User: The target is an AraC-type arabinose-binding/dimerisation domain-containing protein from Balneolales.

Target sequence: MAVRCEITYPSGDQFPERGILSETVHKNDHTALVVMHLAPGEELNEHTSKFPVWIQTMDGQGVLKTPTEEHEMRPGTWIFLNPSEEHAVYPSGDRILRFALVIMK

Starting minibinder: GSSEYIYIYAEKFEKDSLIITIKTPKQKSIQKFRISKNNPEGKELIKKLEKFEKKYGFKDEKKPVKISKKTDKDIVKILKDYFSDIGIPF

Modelled complex:
């Protein structure tokens, strides 16, 4: 029987009001699905991922910066990062930036 | 050094989840983690953290628990085992 994960986000939801919320939707031995919420004015400062990751922007706007590139984050964009790629994420404007991380082990 | 320590407190124990705040010297923004009981690893982490909460009392955001990476290896390992997948190093 397959594992089923269901999650939705209310239209116009602005939680968290401050800081960053990391929400692990599902994880197992092969993958992790995480939803990140960055309040306006916050930043996810430079770090790397242990595993390859796809990032899909779900709501809001922002920028993902690497040492060599900047990538705009708009609802529906996909960004792929290798494990060694240092990156930071900056929300833009006055809305929460919400994106999914699909982590492949 | 300041990178030797992390600070944690549990903000909410909800029916199906736990929200925990982890502060490190390197992070510019406060980061919160929602851990769900809807998956086995989240459920196990919450059980382990509830045991440490009885010992440390980390439900008070005004008194976050100071965790030494060198001396509090039990809880550090538990946190690393769960969070290493999401690229949040301690």
């Amino acid at each position: 029987m397959a594992v089923r994960c269901e999650i939705t986000y209310p239209s116009g939801d602005q939680f968290p009001e401050r800081g960053i919320l990391s929400e692990t939707v599902h994880k197992n031995d092969h993958t992790a699905l995480v939803v990140m919420h960055l309040a306006p004015g916050e930043e996810l400062n430079e770090h790397t991922s242990k595993f390859p990751v796809w990032i899909q922007t779900m709501d809001g706007q922002g920028v993902l910066k690497t040492p060599t590139e900047e990538h705009e984050m708009r609802p529906g964009t996909w960004i792929f990062l290798n494990p060694s790629e240092e990156h930071a994420v900056y929300p833009s404007g006055d809305r929460i930036l919400r994106f999914a991380l699909v982590i492949m082990k | 050094g300041s990178s030797e320590y992390i600070y944690i407190y549990a903000e909410k124990f909800e029916k199906d989840s736990l929200i925990i705040t982890i502060k490190t010297p390197k992070q510019k923004s406060i980061q919160k983690f929602r851990i769900s009981k809807n998956n086995p690893e989240g459920k196990e982490l919450i059980k382990k953290l509830e045991k440490f909460e009885k010992k440390y009392g980390f439900k008070d955001e005004k008194k976050p628990v100071k965790i030494s990476k060198k001396t509090d290896k039990d809880i550090v390992k538990i946190l690393k085992d769960y969070f290493s997948d999401i690229g949040i190093p301690f």

Model: Every structure and outcome here is a computational prediction, with no laboratory measurement behind it.

User: Say what the binder mutations K28L, Q31E, F33I and E41K do to the interaction with the target.

Model: They are predicted to loosen it greatly. In the starting design, Lys28 forms a salt bridge with target Glu43, and Glu41 with target Lys27. Both pairings become impossible, which may explain the result, but this candidate has no reliable pose to inspect.

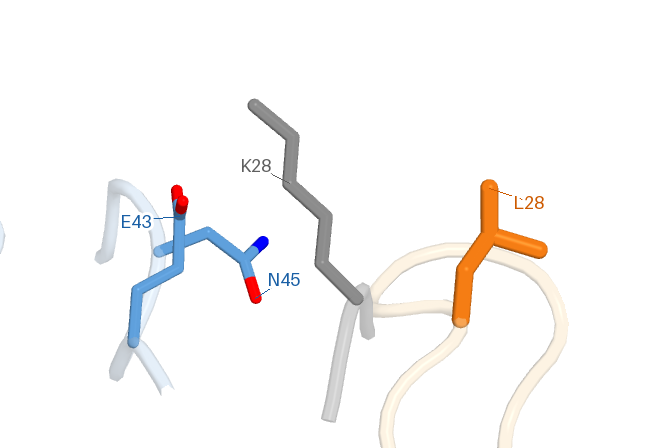
K28L laid onto the starting pose near target Glu43 and Asn45, with the old side chain gray, the new one orange and target residues blue. In every panel, a dashed line is a polar contact in that particular model; the text counts only contacts that most of the models share.

User: How would K26R, S29K, F33L and S84T change the interaction?

Model: They would be expected to weaken it. Ser29 hydrogen-bonds to target Glu42 and the backbone of Glu43. Lysine trades those bonds for a salt bridge with Glu42, while neighbouring binder Lys28 loses its backbone bond to target Asn45. A small hydroxyl may suit this loop better.

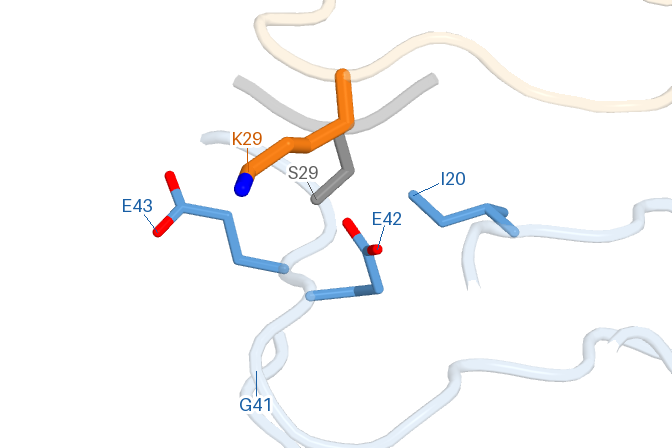
S29K beside target Ile20, Glu42 and Glu43.

User: Predict the consequence of K12E, K32E, F33Y and S36P for target engagement.

Model: Predicted engagement is much weaker. Yet Glu32 keeps the backbone bonds to target Ile20 and Ser22, Tyr33 still rests against Ser22, and Pro36 adds contact with target Thr24. The contacts don't explain the drop.

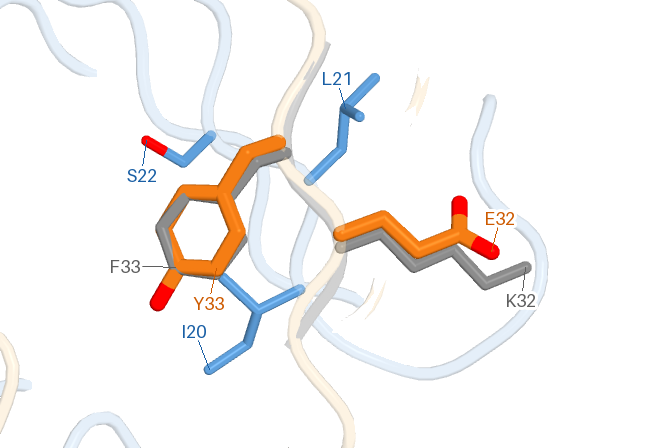
K32E and F33Y along target Ile20, Leu21 and Ser22.

User: Is complex formation favoured or disfavoured by I30G, F33D and I86T?

Model: Strongly disfavoured, in the prediction. Asp33 gains a hydrogen bond to target Ser22, but Gly30 loses the backbone pairing with target Ile20, and Thr86 leaves target Val34 and Ile103 for Ser22. Flexible glycine may fray the start of the binder's pairing strand.

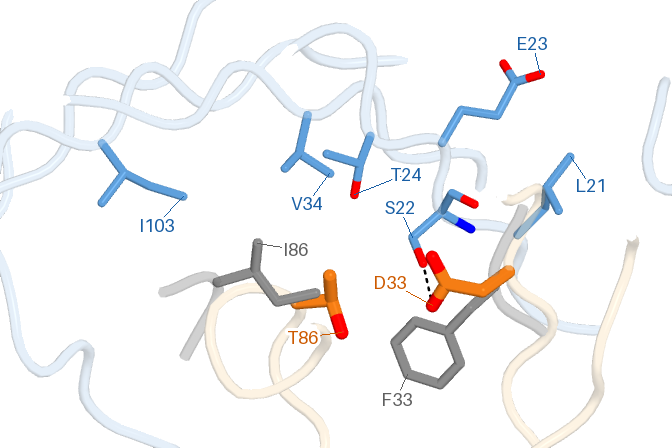
I86T and F33D near target Ser22, Val34 and Ile103.

User: What do Q31E, E41D and Y82L do to the interaction?

Model: They loosen it sharply in the model. Glu31 slips off target Ile20, Asp41 lacks the salt bridge that Glu41 made with target Lys27, and Leu82 hardly reaches that lysine, which Tyr82 lay against. Shortening two of its partners together may leave it poorly held.

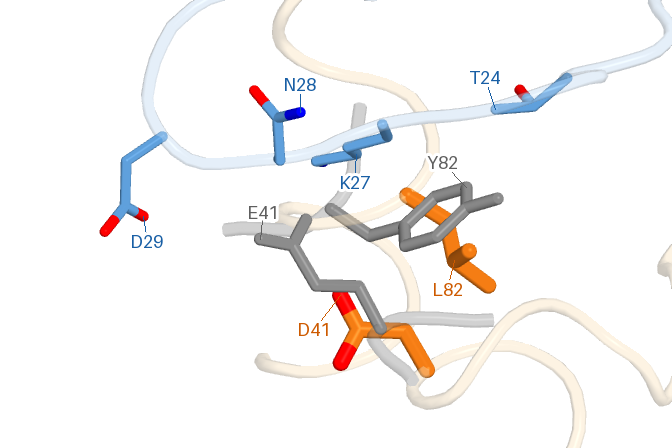
E41D and Y82L near target Thr24, Lys27 and Asp29.

User: How would Q27Y, R34K and D85K change it?

Model: They would likely weaken it. Lys34 gains a salt bridge with target Glu23 but lacks Arg34's backbone bond to target Thr24. D85K removes salt bridges with target Lys27 and Lys105, and the added positive charge plausibly suits that patch poorly.

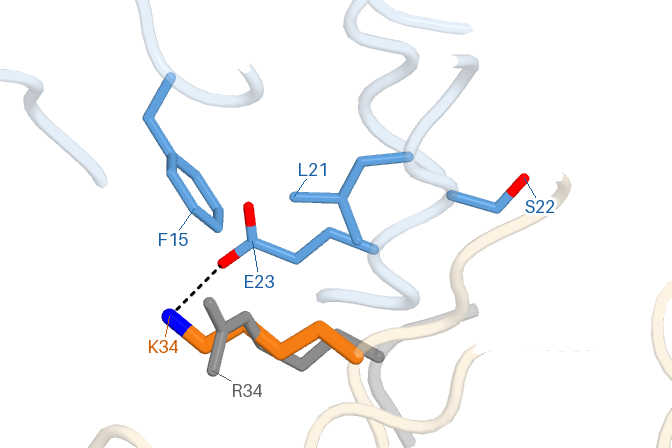
R34K beside target Leu21, Ser22 and Glu23.

User: Predict the consequence of K32S, F33H and E41D.

Model: Engagement is predicted to be stronger, and this candidate becomes the current lead. Ser32 preserves the backbone pairing, His33 hydrogen-bonds to target Ser22 where phenylalanine only packed, and Asp41 keeps the salt bridge with target Lys27. Binder Tyr82 also gains a hydrogen bond to target Thr24. No single mutation can take the credit.

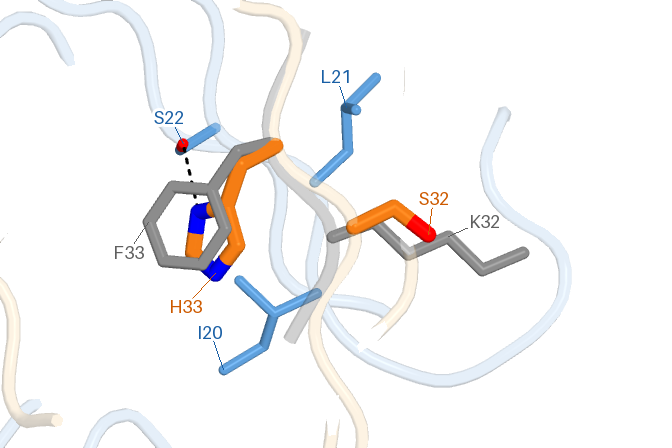
K32S and F33H along target Ile20, Leu21 and Ser22.

User: Do K26R, Q27K, K28E and S84G favour or disfavour the complex?

Model: They are computed to disfavour it heavily against the current lead. Positions 26 and 28 lose their backbone bonds to target Asn45. Lys28 also paired with target Glu43, so charge repulsion may help push Glu28 away.

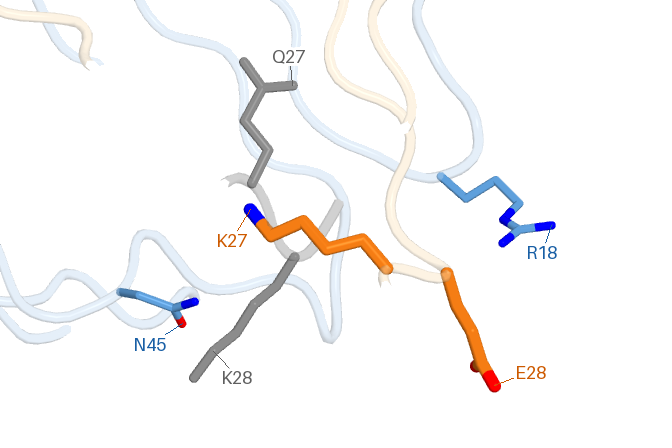
K28E and Q27K near target Arg18 and Asn45, with the old binder laid onto the new pose.

User: Say what E4D, Q31E, S32P and I86E do to the interaction.

Model: They are predicted to loosen it considerably, and the pose shifts. Proline has no amide hydrogen to donate, and Pro32 loses the backbone pairing with target Ser22. Glu31 finds target Asn45, and Glu86 moves from target Lys27 and Val34 to Ser22 and Met36, apparently without compensating.

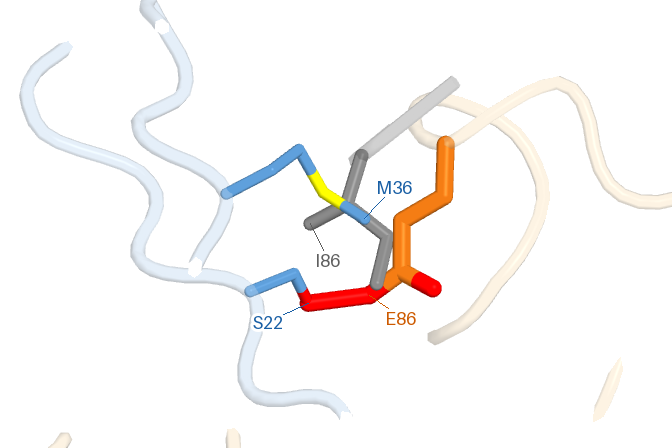
I86E near target Ser22 and Met36, with the old binder laid onto the new pose.

User: How would H33R, S36K and G87T change the interaction?

Model: They would weaken it markedly, by prediction. Arg33 loses histidine's hydrogen bond to target Ser22, while Lys36 and Thr87 only graze the target. Binder Asp41's salt bridge and Tyr82's bond to target Thr24 also vanish, suggesting the disturbance spreads.

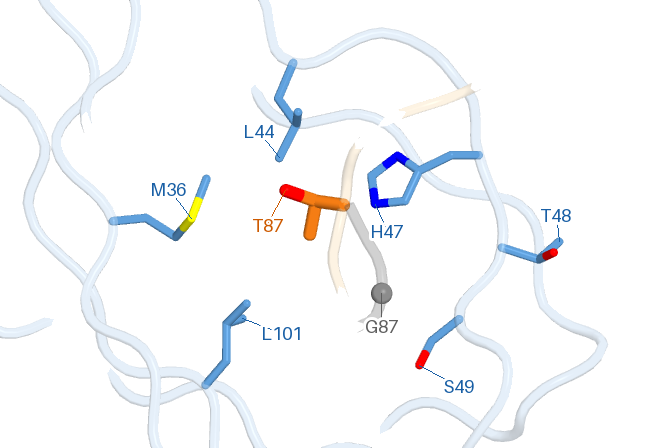
G87T near target His47, Ser49 and Leu101.

User: What follows for engagement from H33W, D41A, E61Q and P89L?

Model: Probably no real change, so the current lead stays. In a shifted pose, Trp33 lies against target Ser22 and Val34, and Ala41 against target Thr24, His26 and Lys27. This packing may offset the lost polar bonds at both positions and Pro89's lost contact with target Leu44 and His47.

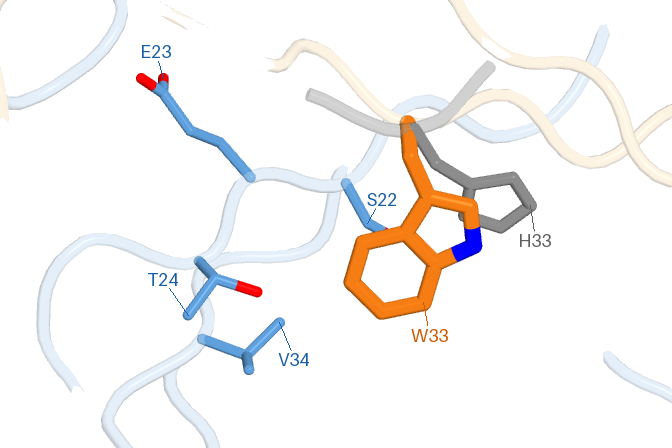
H33W beside target Ser22, Thr24 and Val34.

User: Is complex formation favoured or disfavoured by I30L, R34Q and D85T?

Model: The model strongly disfavours it. Leu30 keeps its backbone pairing, but Gln34 loses the salt bridge with target Glu23 and the backbone bond to Thr24. Thr85 offers target Lys27 only a hydrogen bond, replacing salt bridges to Lys27 and Lys105. The lost charge pairing is a plausible cost.

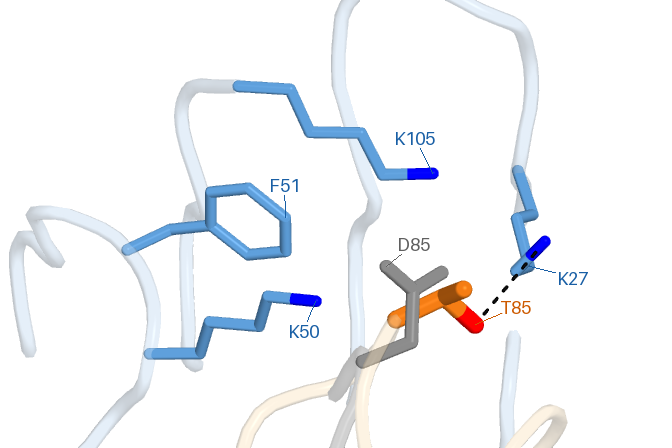
D85T near target Lys27, Phe51 and Lys105.

User: Say what I30A, Y82F and I86Q do.

Model: They loosen the predicted interaction greatly. Ala30 loses the backbone bond to target Ile20, and Phe82 lacks the hydroxyl that bonded to target Thr24. Gln86 still touches target Val34, but both it and Phe82 draw back from Lys27.

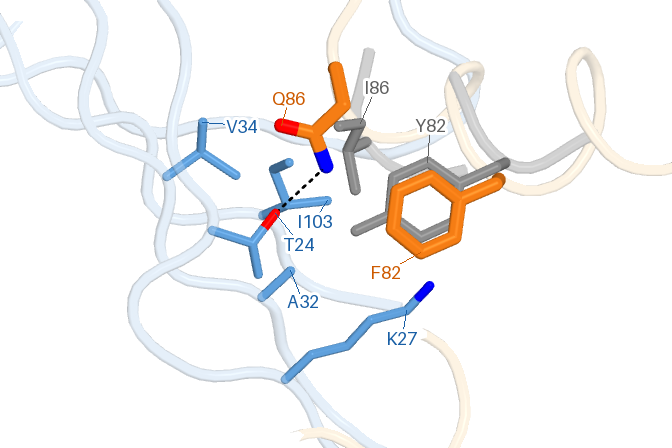
I86Q and Y82F near target Thr24, Lys27 and Val34.

User: How would N39D, S84E, I86E and I88V change the interaction?

Model: They are expected to strengthen it, and all carry forward into the current lead. Glu86 forms a salt bridge with target Lys27 while keeping contact with Val34, and Asp39 adds packing on target His26. Binder Asp41 and Asp85 give up their bridges to Lys27, and Val88 leaves target Met36. Extra negative charge may suit this lysine-rich region, though I86E also appeared in a much poorer candidate, so context matters.

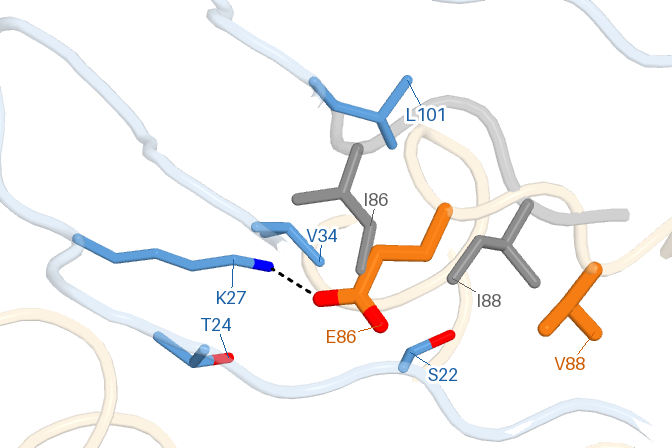
I86E and I88V near target Lys27, Val34 and Leu101, with the old binder laid onto the new pose.

User: Predict the consequence of I22Y, Q31I and I78E.

Model: Predicted engagement is about the same, so none is kept. Positions 22 and 78 make no lasting target contact. Ile31 still sits against target Ile20 but loses glutamine's hydrogen bond to Ser22. The pose shifts, and new bonds from binder Gln27 and His33 to the target backbone may compensate.

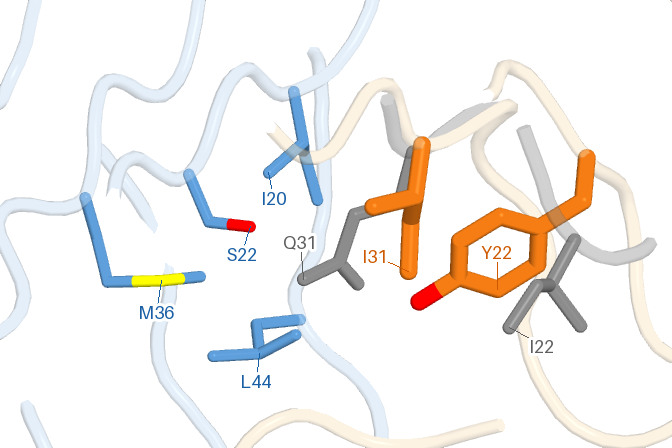
Q31I and I22Y, with target Ile20, Ser22, Met36 and Leu44.

User: Do H33R, S36V, D85L and G87A favour or disfavour the complex?

Model: They are predicted to disfavour it severely, and the binder takes a different pose. In the current lead, Asp85 hydrogen-bonds to target Ser49 and the backbone of Lys50, which leucine's side chain cannot do. Val36, Leu85 and Ala87 all lack stable contact, although Arg33 bonds to target Ser22.

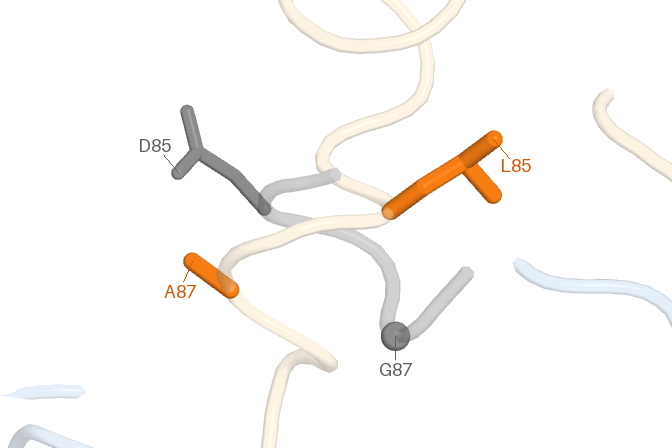
D85L and G87A, with the old binder laid onto the new pose and no target residue close enough to draw.

User: What do I30M, D39H and D85Y do to the interaction?

Model: They loosen it substantially in the model. Met30 keeps its backbone pairing, but His39 trades a bond to the backbone of target Lys27 for one to Thr24. Tyr85 lies against target Phe51 and Ile103, which seemingly cannot replace aspartate's hydrogen bonds.

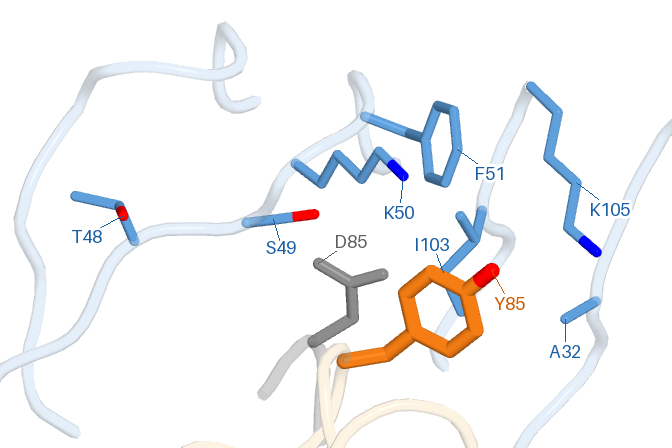
D85Y near target Ser49, Lys50, Phe51 and Ile103.

User: Which design comes out best, and what does this target want?

Model: The best carries K32S, F33H, N39D, E41D, S84E, I86E and I88V. It is predicted to engage far better than the start, with a confidently modelled interface.

Final sequence: GSSEYIYIYAEKFEKDSLIITIKTPKQKSIQSHRISKNDPDGKELIKKLEKFEKKYGFKDEKKPVKISKKTDKDIVKILKDYFEDEGVPF

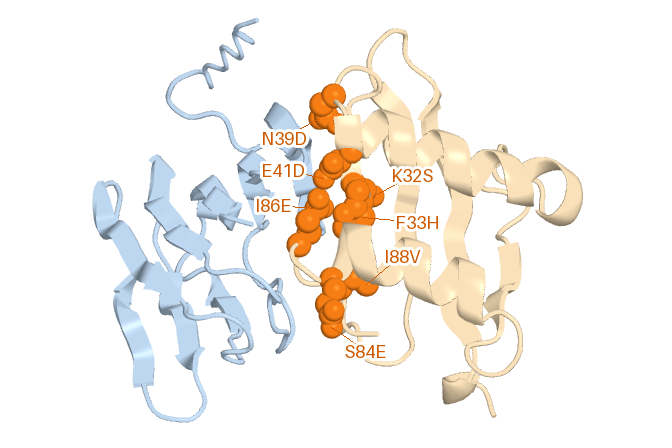
The final complex, with the target pale blue, the binder pale orange and side chains that differ from the start as orange spheres.

Since mutations came in groups, preferences at single positions are inferences. The predictions favour backbone pairing of binder residues 30, 32 and 34 with target Ile20, Ser22 and Thr24. Along that stretch they favour Ile30, a small Ser32, His33 against target Ser22, and Arg34 opposite target Glu23. Glutamine or isoleucine at 31 covers target Ile20. Just before it, positive Lys28 and small, polar Ser29 suit target Glu43 and Glu42.

The target's lysines appear to want acidic partners: binder Glu86 for Lys27, Asp41 for Lys105 and Asp81 for Lys50. Binder Asp39 and Tyr82 also hold target Lys27, while Asp85 hydrogen-bonds to target Ser49 and the Lys50 backbone.

The predictions argue against removing the positive charge at 28, placing glutamate at 31, proline at 32 or arginine at 33, and replacing Ile30, Arg34, Tyr82 or Asp85.